The target is tubulin-specific chaperone A from Oomycota, a protein that helps tubulin fold. The site lies on its helices and mixes charged side chains with tyrosines, threonines and a methionine.

Target sequence: MTERQFKIKVGTLRRVKKDLEYYAKEHQTQQAKIDKMRADGKDDYDIRKQEEVLVETETMLPDCQTRLKEAATDVSNFIDAHKDEVEPLESFKEAQELLAAIQ

The starting design is a 67-residue minibinder with two helices: SNNMTQEEKDAAFALGLRIRFKRLRFAKKRLAATDPEEDPQEAEDLKLSIVDAKIEIVNLIKEYLAQ

Predicted structure:
Amino acid sequence: MTERQFKIKVGTLRRVKKDLEYYAKEHQTQQAKIDKMRADGKDDYDIRKQEEVLVETETMLPDCQTRLKEAATDVSNFIDAHKDEVEPLESFKEAQELLAAIQ
Amino acid sequence: SNNMTQEEKDAAFALGLRIRFKRLRFAKKRLAATDPEEDPQEAEDLKLSIVDAKIEIVNLIKEYLAQ
Repeated sequence: MTERQFKIKVGTLRRVKKDLEYYAKEHQTQQAKIDKMRADGKDDYDIRKQEEVLVETETMLPDCQTRLKEAATDVSNFIDAHKDEVEPLESFKEAQELLAAIQ
Repeated sequence: SNNMTQEEKDAAFALGLRIRFKRLRFAKKRLAATDPEEDPQEAEDLKLSIVDAKIEIVNLIKEYLAQ
């Protein structure tokens, strides 16, 4: 039960960190596309449609940052409470790497 | 929390639901763009994220209706 609970929490943290990386990359790509459309003189209607896509991605960034903080805290607290049980697990190395990467 | 008006509770629910549906839609979009032979862990993680997003939607609705 402790091993399974720990694996689930580490998996959640891994997935949320990937989500943030995805949204950040999409935001950069979408902004670059808008910049190029403006430089190319594209129709204002098409530019505005692309801006709506960018705003949608921007909405997800603070949501994902909050989820990341919560998932990281959850993993850290579980390690503190169950250290002897989780330290020998293979997931423990992944947990430490993920936690270090988000500092 | 107990100081919120019903209108504020309804607005918070609507916003929370919108965010959770966006999480689901983005996870599905990412999965559709993922080649499971090239990145099987990402594909599996995204399938789990879709399941989690659906559960979170259901839980939000349950919490709201229990008020």

All structures and binding effects described here are predictions, not measurements. Every swap is made in the binder.

## Trial 1: D45H and L48W

On binder helix 2, D45 forms a salt bridge with target R14, and both D45 and L48 rest against target R15. What happens with D45H and L48W together?

The variant ranks far worse than the start, which is retained. It cannot be placed reliably on the target. Losing an acid beside two arginines may hurt, as may tryptophan's bulk.

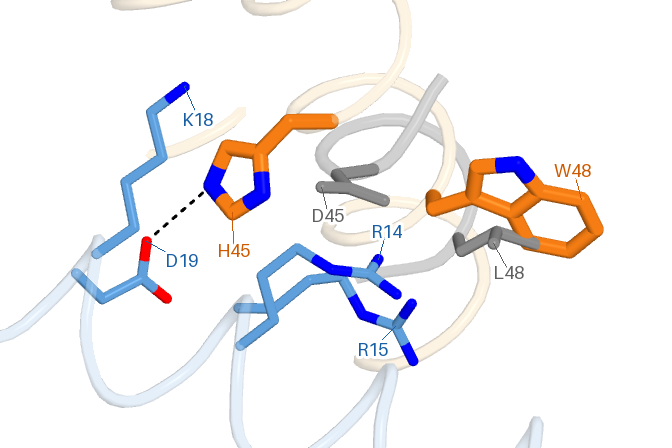
D45H and L48W, with old side chains gray, new ones orange, and target R14, R15, K18 and D19 blue. Each close-up shows one of several predicted models, with close polar atoms joined by dashes; the discussion ignores those that don't recur across predictions.

## Trial 2: L48I

Binder L48 lies against target R15. How does L48I, which moves the side chain's branch point, fare?

It gives a better predicted binder and becomes the best design so far. I48 still touches target R15, which gains a salt bridge to binder D45 while losing its bonds to binder S49 and D52. The new shape may steer that arginine toward D45.

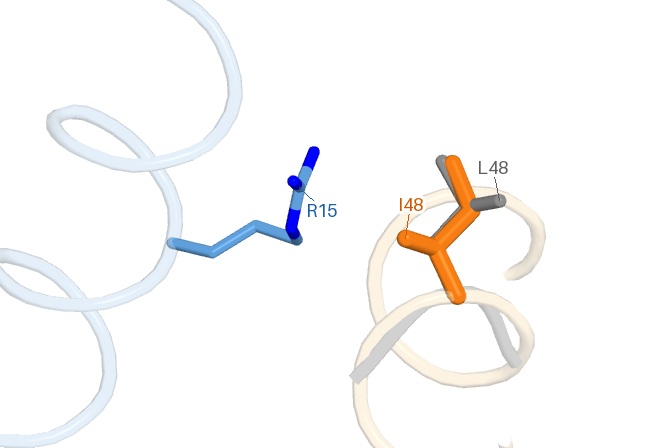
L48I beside target R15.

## Trial 3: E42K

E42, on binder helix 2, pairs with target K18. What does reversing its charge with E42K do?

The design ranks far worse, and the swap is dropped. No dependable binding arrangement emerges, possibly because the two lysines repel.

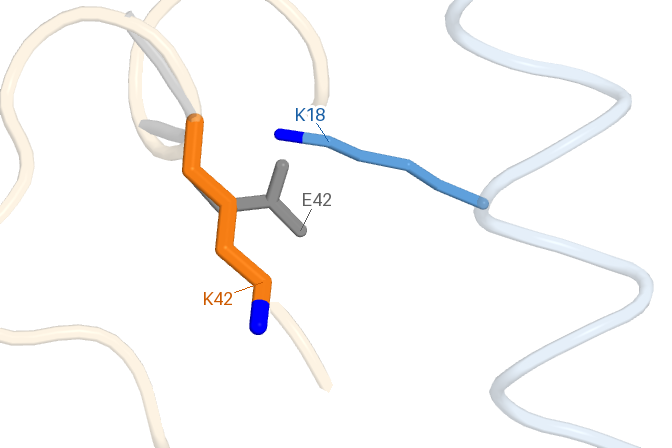
E42K overlaid on the earlier design's pose, near target K18.

## Trial 4: R23I and R30E

On binder helix 1, R23 pairs with target D63 and touches target M60 and R67, while R30 pairs with target D19 and touches target Y22. What follows from R23I with R30E?

The result is a far poorer predicted binder, so neither is kept. I23 only grazes the target, and E30 retains target Y22 without the salt bridge. Removing both arginines from acidic partners probably hurts, though their shares cannot be separated.

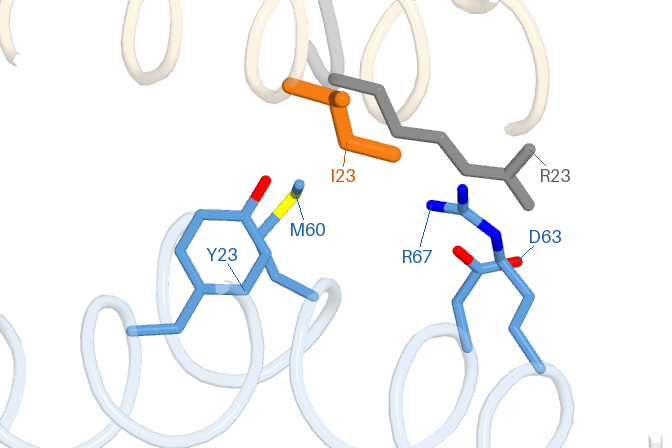
R23I with target Y23, M60, D63 and R67.

## Trial 5: R30L

Binder R30 bridges to target D19 and leans on target Y22. How does the uncharged R30L compare?

It ranks far worse, and R30 stays. Leucine still meets the tyrosine but cannot pair with the aspartate, suggesting that the charge matters. Binder R23 also loses its bridge to target D63.

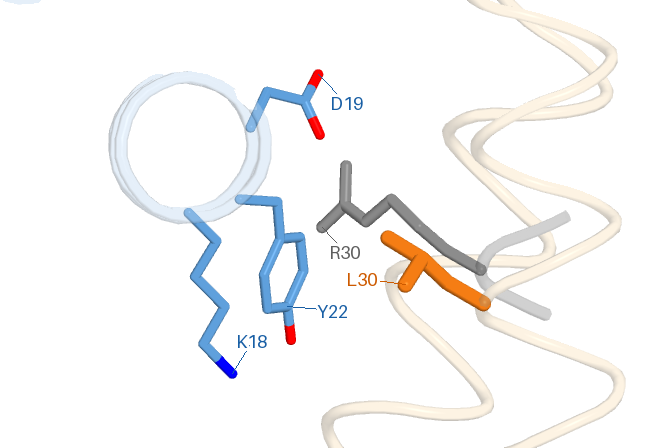
R30L with target K18, D19 and Y22.

## Trial 6: R20L and E63K

Neither R20 on binder helix 1 nor E63 on binder helix 2 touches the target consistently. What comes of R20L with E63K?

The pair ranks better, and both carry forward. Neither new residue makes a lasting target contact, and binder R23 loses its bridge to target D63, so the contacts do not explain the gain.

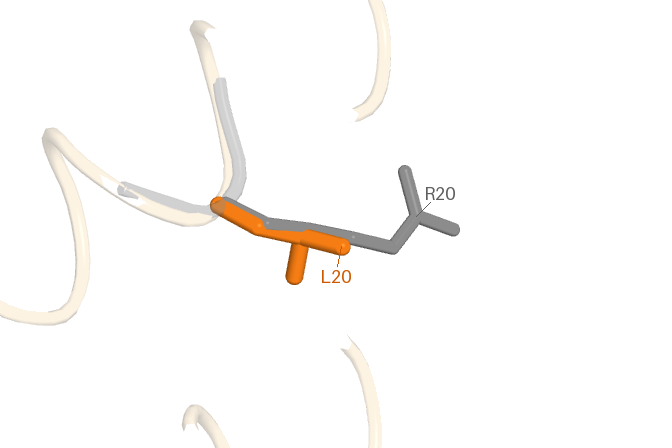
R20L, with no target residue near enough to draw.

## Trial 7: I19F

I19, on binder helix 1, sits against target M60 and D63. How does an aromatic ring fare in I19F?

The variant is a poorer predicted binder and is set aside. F19 touches target T59 and M60 but leaves D63, so the larger ring may fit this patch less well.

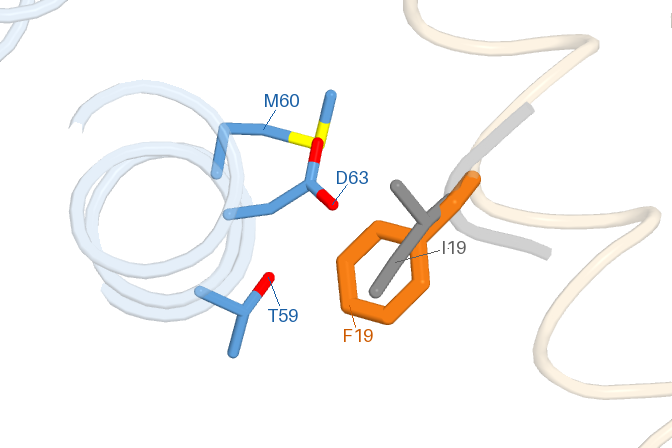
I19F with target T59, M60 and D63.

## Trial 8: F26S

F26, on binder helix 1, nestles against target Y22 and Y23. What does the small, polar side chain of F26S do?

It ranks better and joins the best design so far. S26 touches and hydrogen-bonds to target Y23. Binder K22 now reaches that tyrosine too, and forms salt bridges with target E26 and E56. Removing the ring plausibly makes room for this polar network.

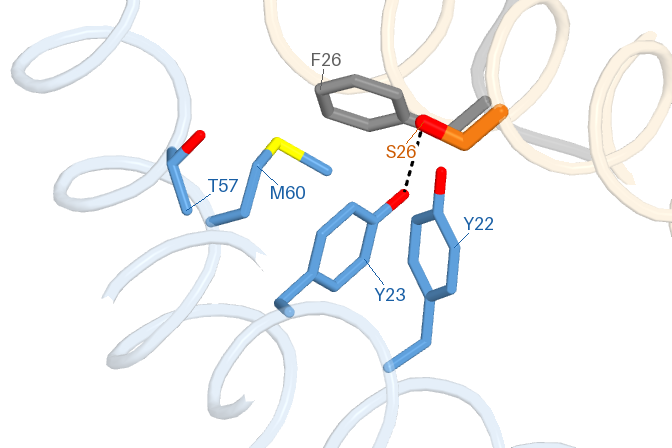
F26S with target Y22, Y23, T57 and M60.

## Trial 9: E42S

Binder E42 forms a salt bridge with target K18. Where does the neutral E42S rank?

It ranks about the same, and E42 stays. Serine has no stable target contact, so the bridge appears dispensable. The penalty for E42K probably came from adding a positive charge.

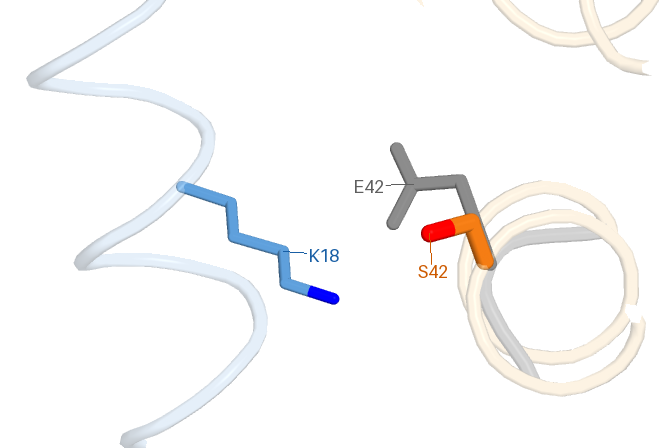
E42S near target K18.

## Trial 10: K22W

K22, on binder helix 1, touches target Y23 and M60 and pairs with target E26 and E56. What is the effect of K22W?

The design ranks worse, so lysine remains. W22 lies against target E56 and M60 without salt bridges, and binder S26 loses hold of target Y23. Bulk seems a poor substitute for the polar network.

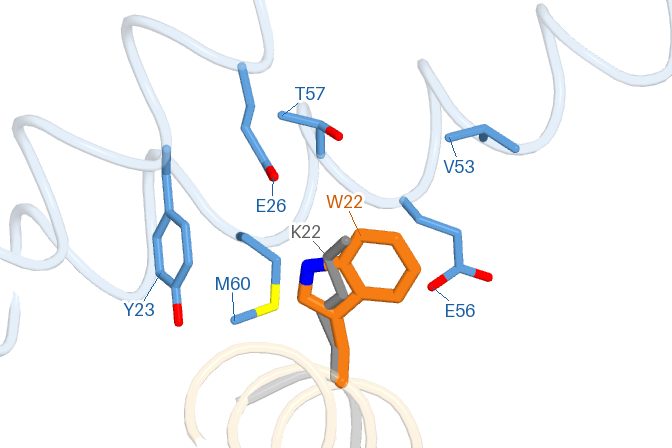
K22W with target Y23, E26, E56 and M60 among its neighbours.

## Trial 11: I19H

Binder I19 now contacts target T59, M60 and D63. How does the more polar I19H compare?

It is a poorer predicted binder and is not kept. H19 touches target T59 and M60 and hydrogen-bonds to the threonine but, like phenylalanine, loses target D63. A branched aliphatic shape may suit this spot better than a ring.

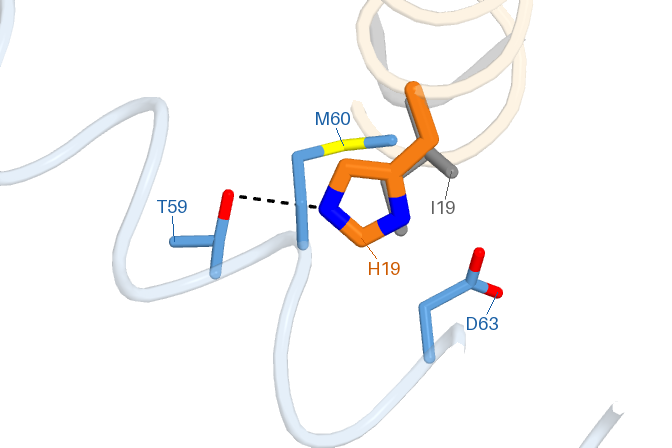
I19H with target T59, M60 and D63.

## Trial 12: R30L

Binder R30 still meets target D19 and Y22. What does R30L do with R20L, F26S and E63K in place?

It ranks worse, and arginine is retained. Leucine again keeps only the tyrosine contact, supporting the inference that the salt bridge is valuable.

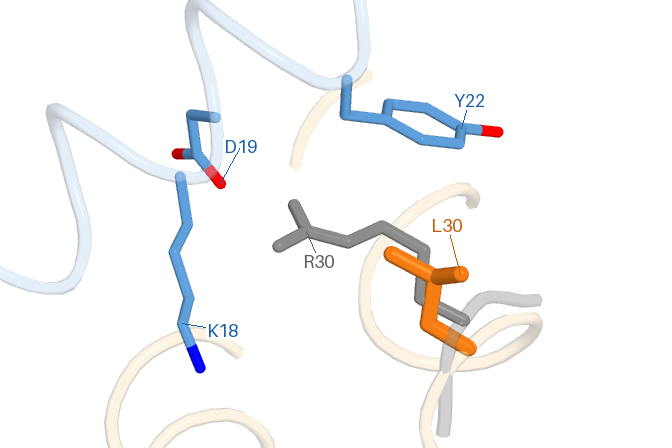
R30L beside target K18, D19 and Y22.

## Trial 13: R23L and E42K

Binder R23 touches target M60 and the like-charged target R67, while binder E42 pairs with target K18. How do R23L and E42K fare together?

They make a far poorer predicted binder, and both are dropped. Its placement on the target is uncertain. E42K could account for this, given trial 3, so the effect of R23L is unknown.

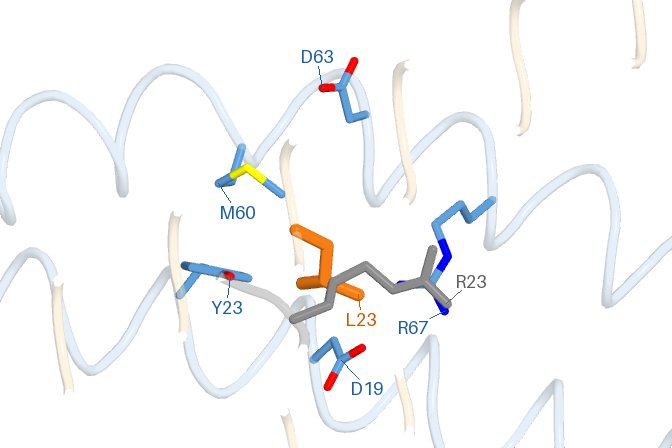
R23L with target D19, Y23, M60, D63 and R67.

## Trial 14: D45H

Binder D45 bridges to target R14 and R15. What happens with D45H alone?

The variant ranks far worse, and D45 stays. H45 touches target R15 and K18 and hydrogen-bonds to target D19, but the salt bridges vanish and binder I19 and K22 lose contacts. The arginines apparently need an acidic partner.

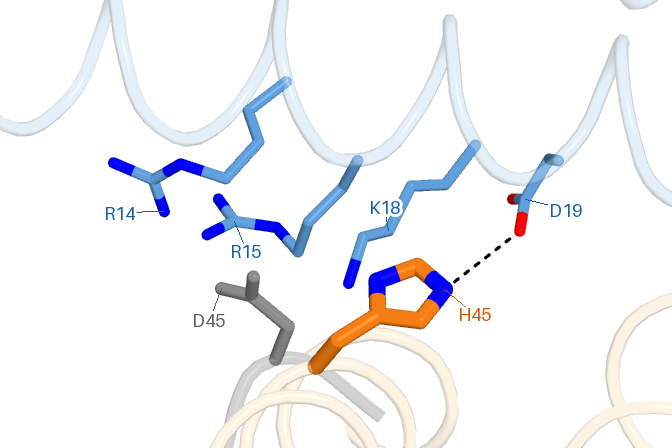
D45H with target R14, R15, K18 and D19.

## Trial 15: N2S and S26T

Binder N2 lies in a loop with no regular target contact, while binder S26 hydrogen-bonds to target Y23. What do N2S and S26T bring?

The ranking is essentially unchanged, and neither is adopted. S2 makes no lasting contact, while T26 keeps the hydrogen bond and also touches target Y22. Either small hydroxyl side chain seems to serve.

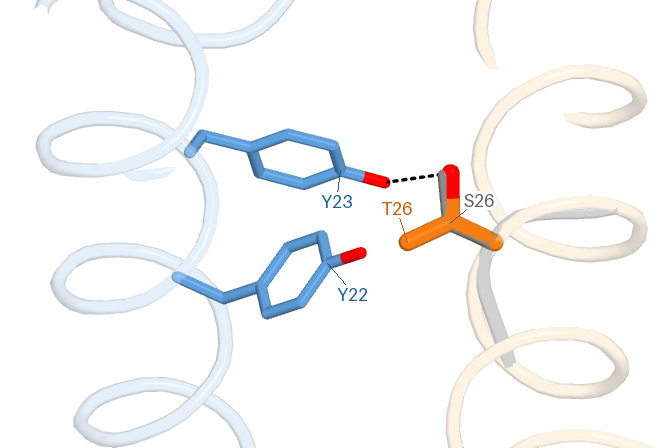
S26T with target Y22 and Y23.

## Trial 16: R25K

R25, on binder helix 1, pairs with target E56. How does the shorter base of R25K compare?

It ranks about level with the best design so far, which keeps R25. Both K25 and binder K22 now lack a bridge to target E56, suggesting that these pairings contribute little.

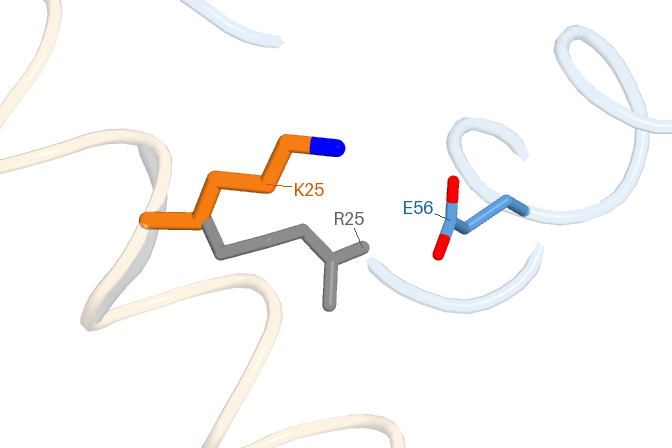
R25K near target E56.

## Trial 17: R30H and D52R

Binder R30 engages target D19 and Y22, while D52 on binder helix 2 only brushes target R15. What results from R30H with D52R?

The pair ranks far worse and is discarded. No trustworthy pose emerges. Losing the bridge to target D19 and placing a positive charge near target R15 could each contribute.

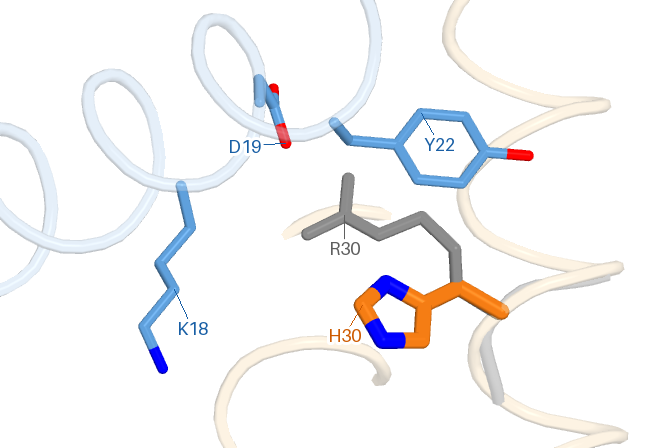
R30H overlaid on the earlier design's pose, with target K18, D19 and Y22.

## The overall best design

The design from trial 8 carries R20L, F26S, L48I and E63K. It is a far better predicted binder than the start, with a confidently modelled interface.

Final sequence: SNNMTQEEKDAAFALGLRILFKRLRSAKKRLAATDPEEDPQEAEDLKISIVDAKIEIVNLIKKYLAQ

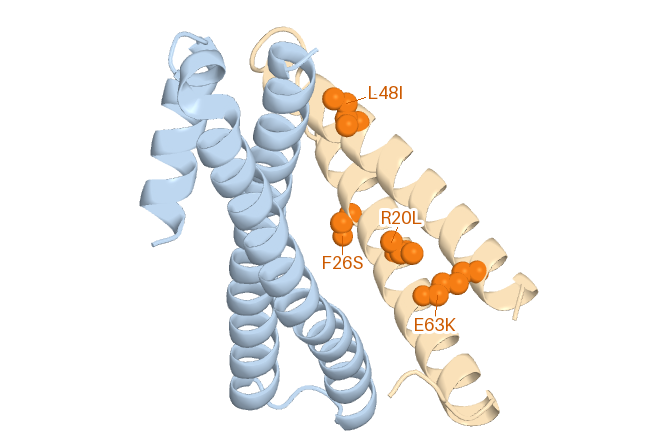
The final complex, with the target pale blue, the binder pale orange, and side chains that differ from the start as orange spheres.

## What this target wants

On binder helix 2, the predictions favor an acid at position 45, facing target R14 and R15, and isoleucine over leucine at 48. Position 42 accepts glutamate or serine, but lysine there, near target K18, is strongly disfavored.

On binder helix 1, they favor arginine at 30 for target D19 and Y22, and isoleucine at 19 against target T59, M60 and D63. A small hydroxyl side chain at 26 suits target Y23, alongside a lysine at 22 that reaches target Y23 and E26. Position 25 takes arginine or lysine. Binder R23 is never swapped alone, so its importance remains uncertain, and L20 and K63 are supported only as a pair.

The predictions argue against rings at binder positions 19, 22 and 26, and against giving up the charges at 30 and 45, even when the replacement still touches the target.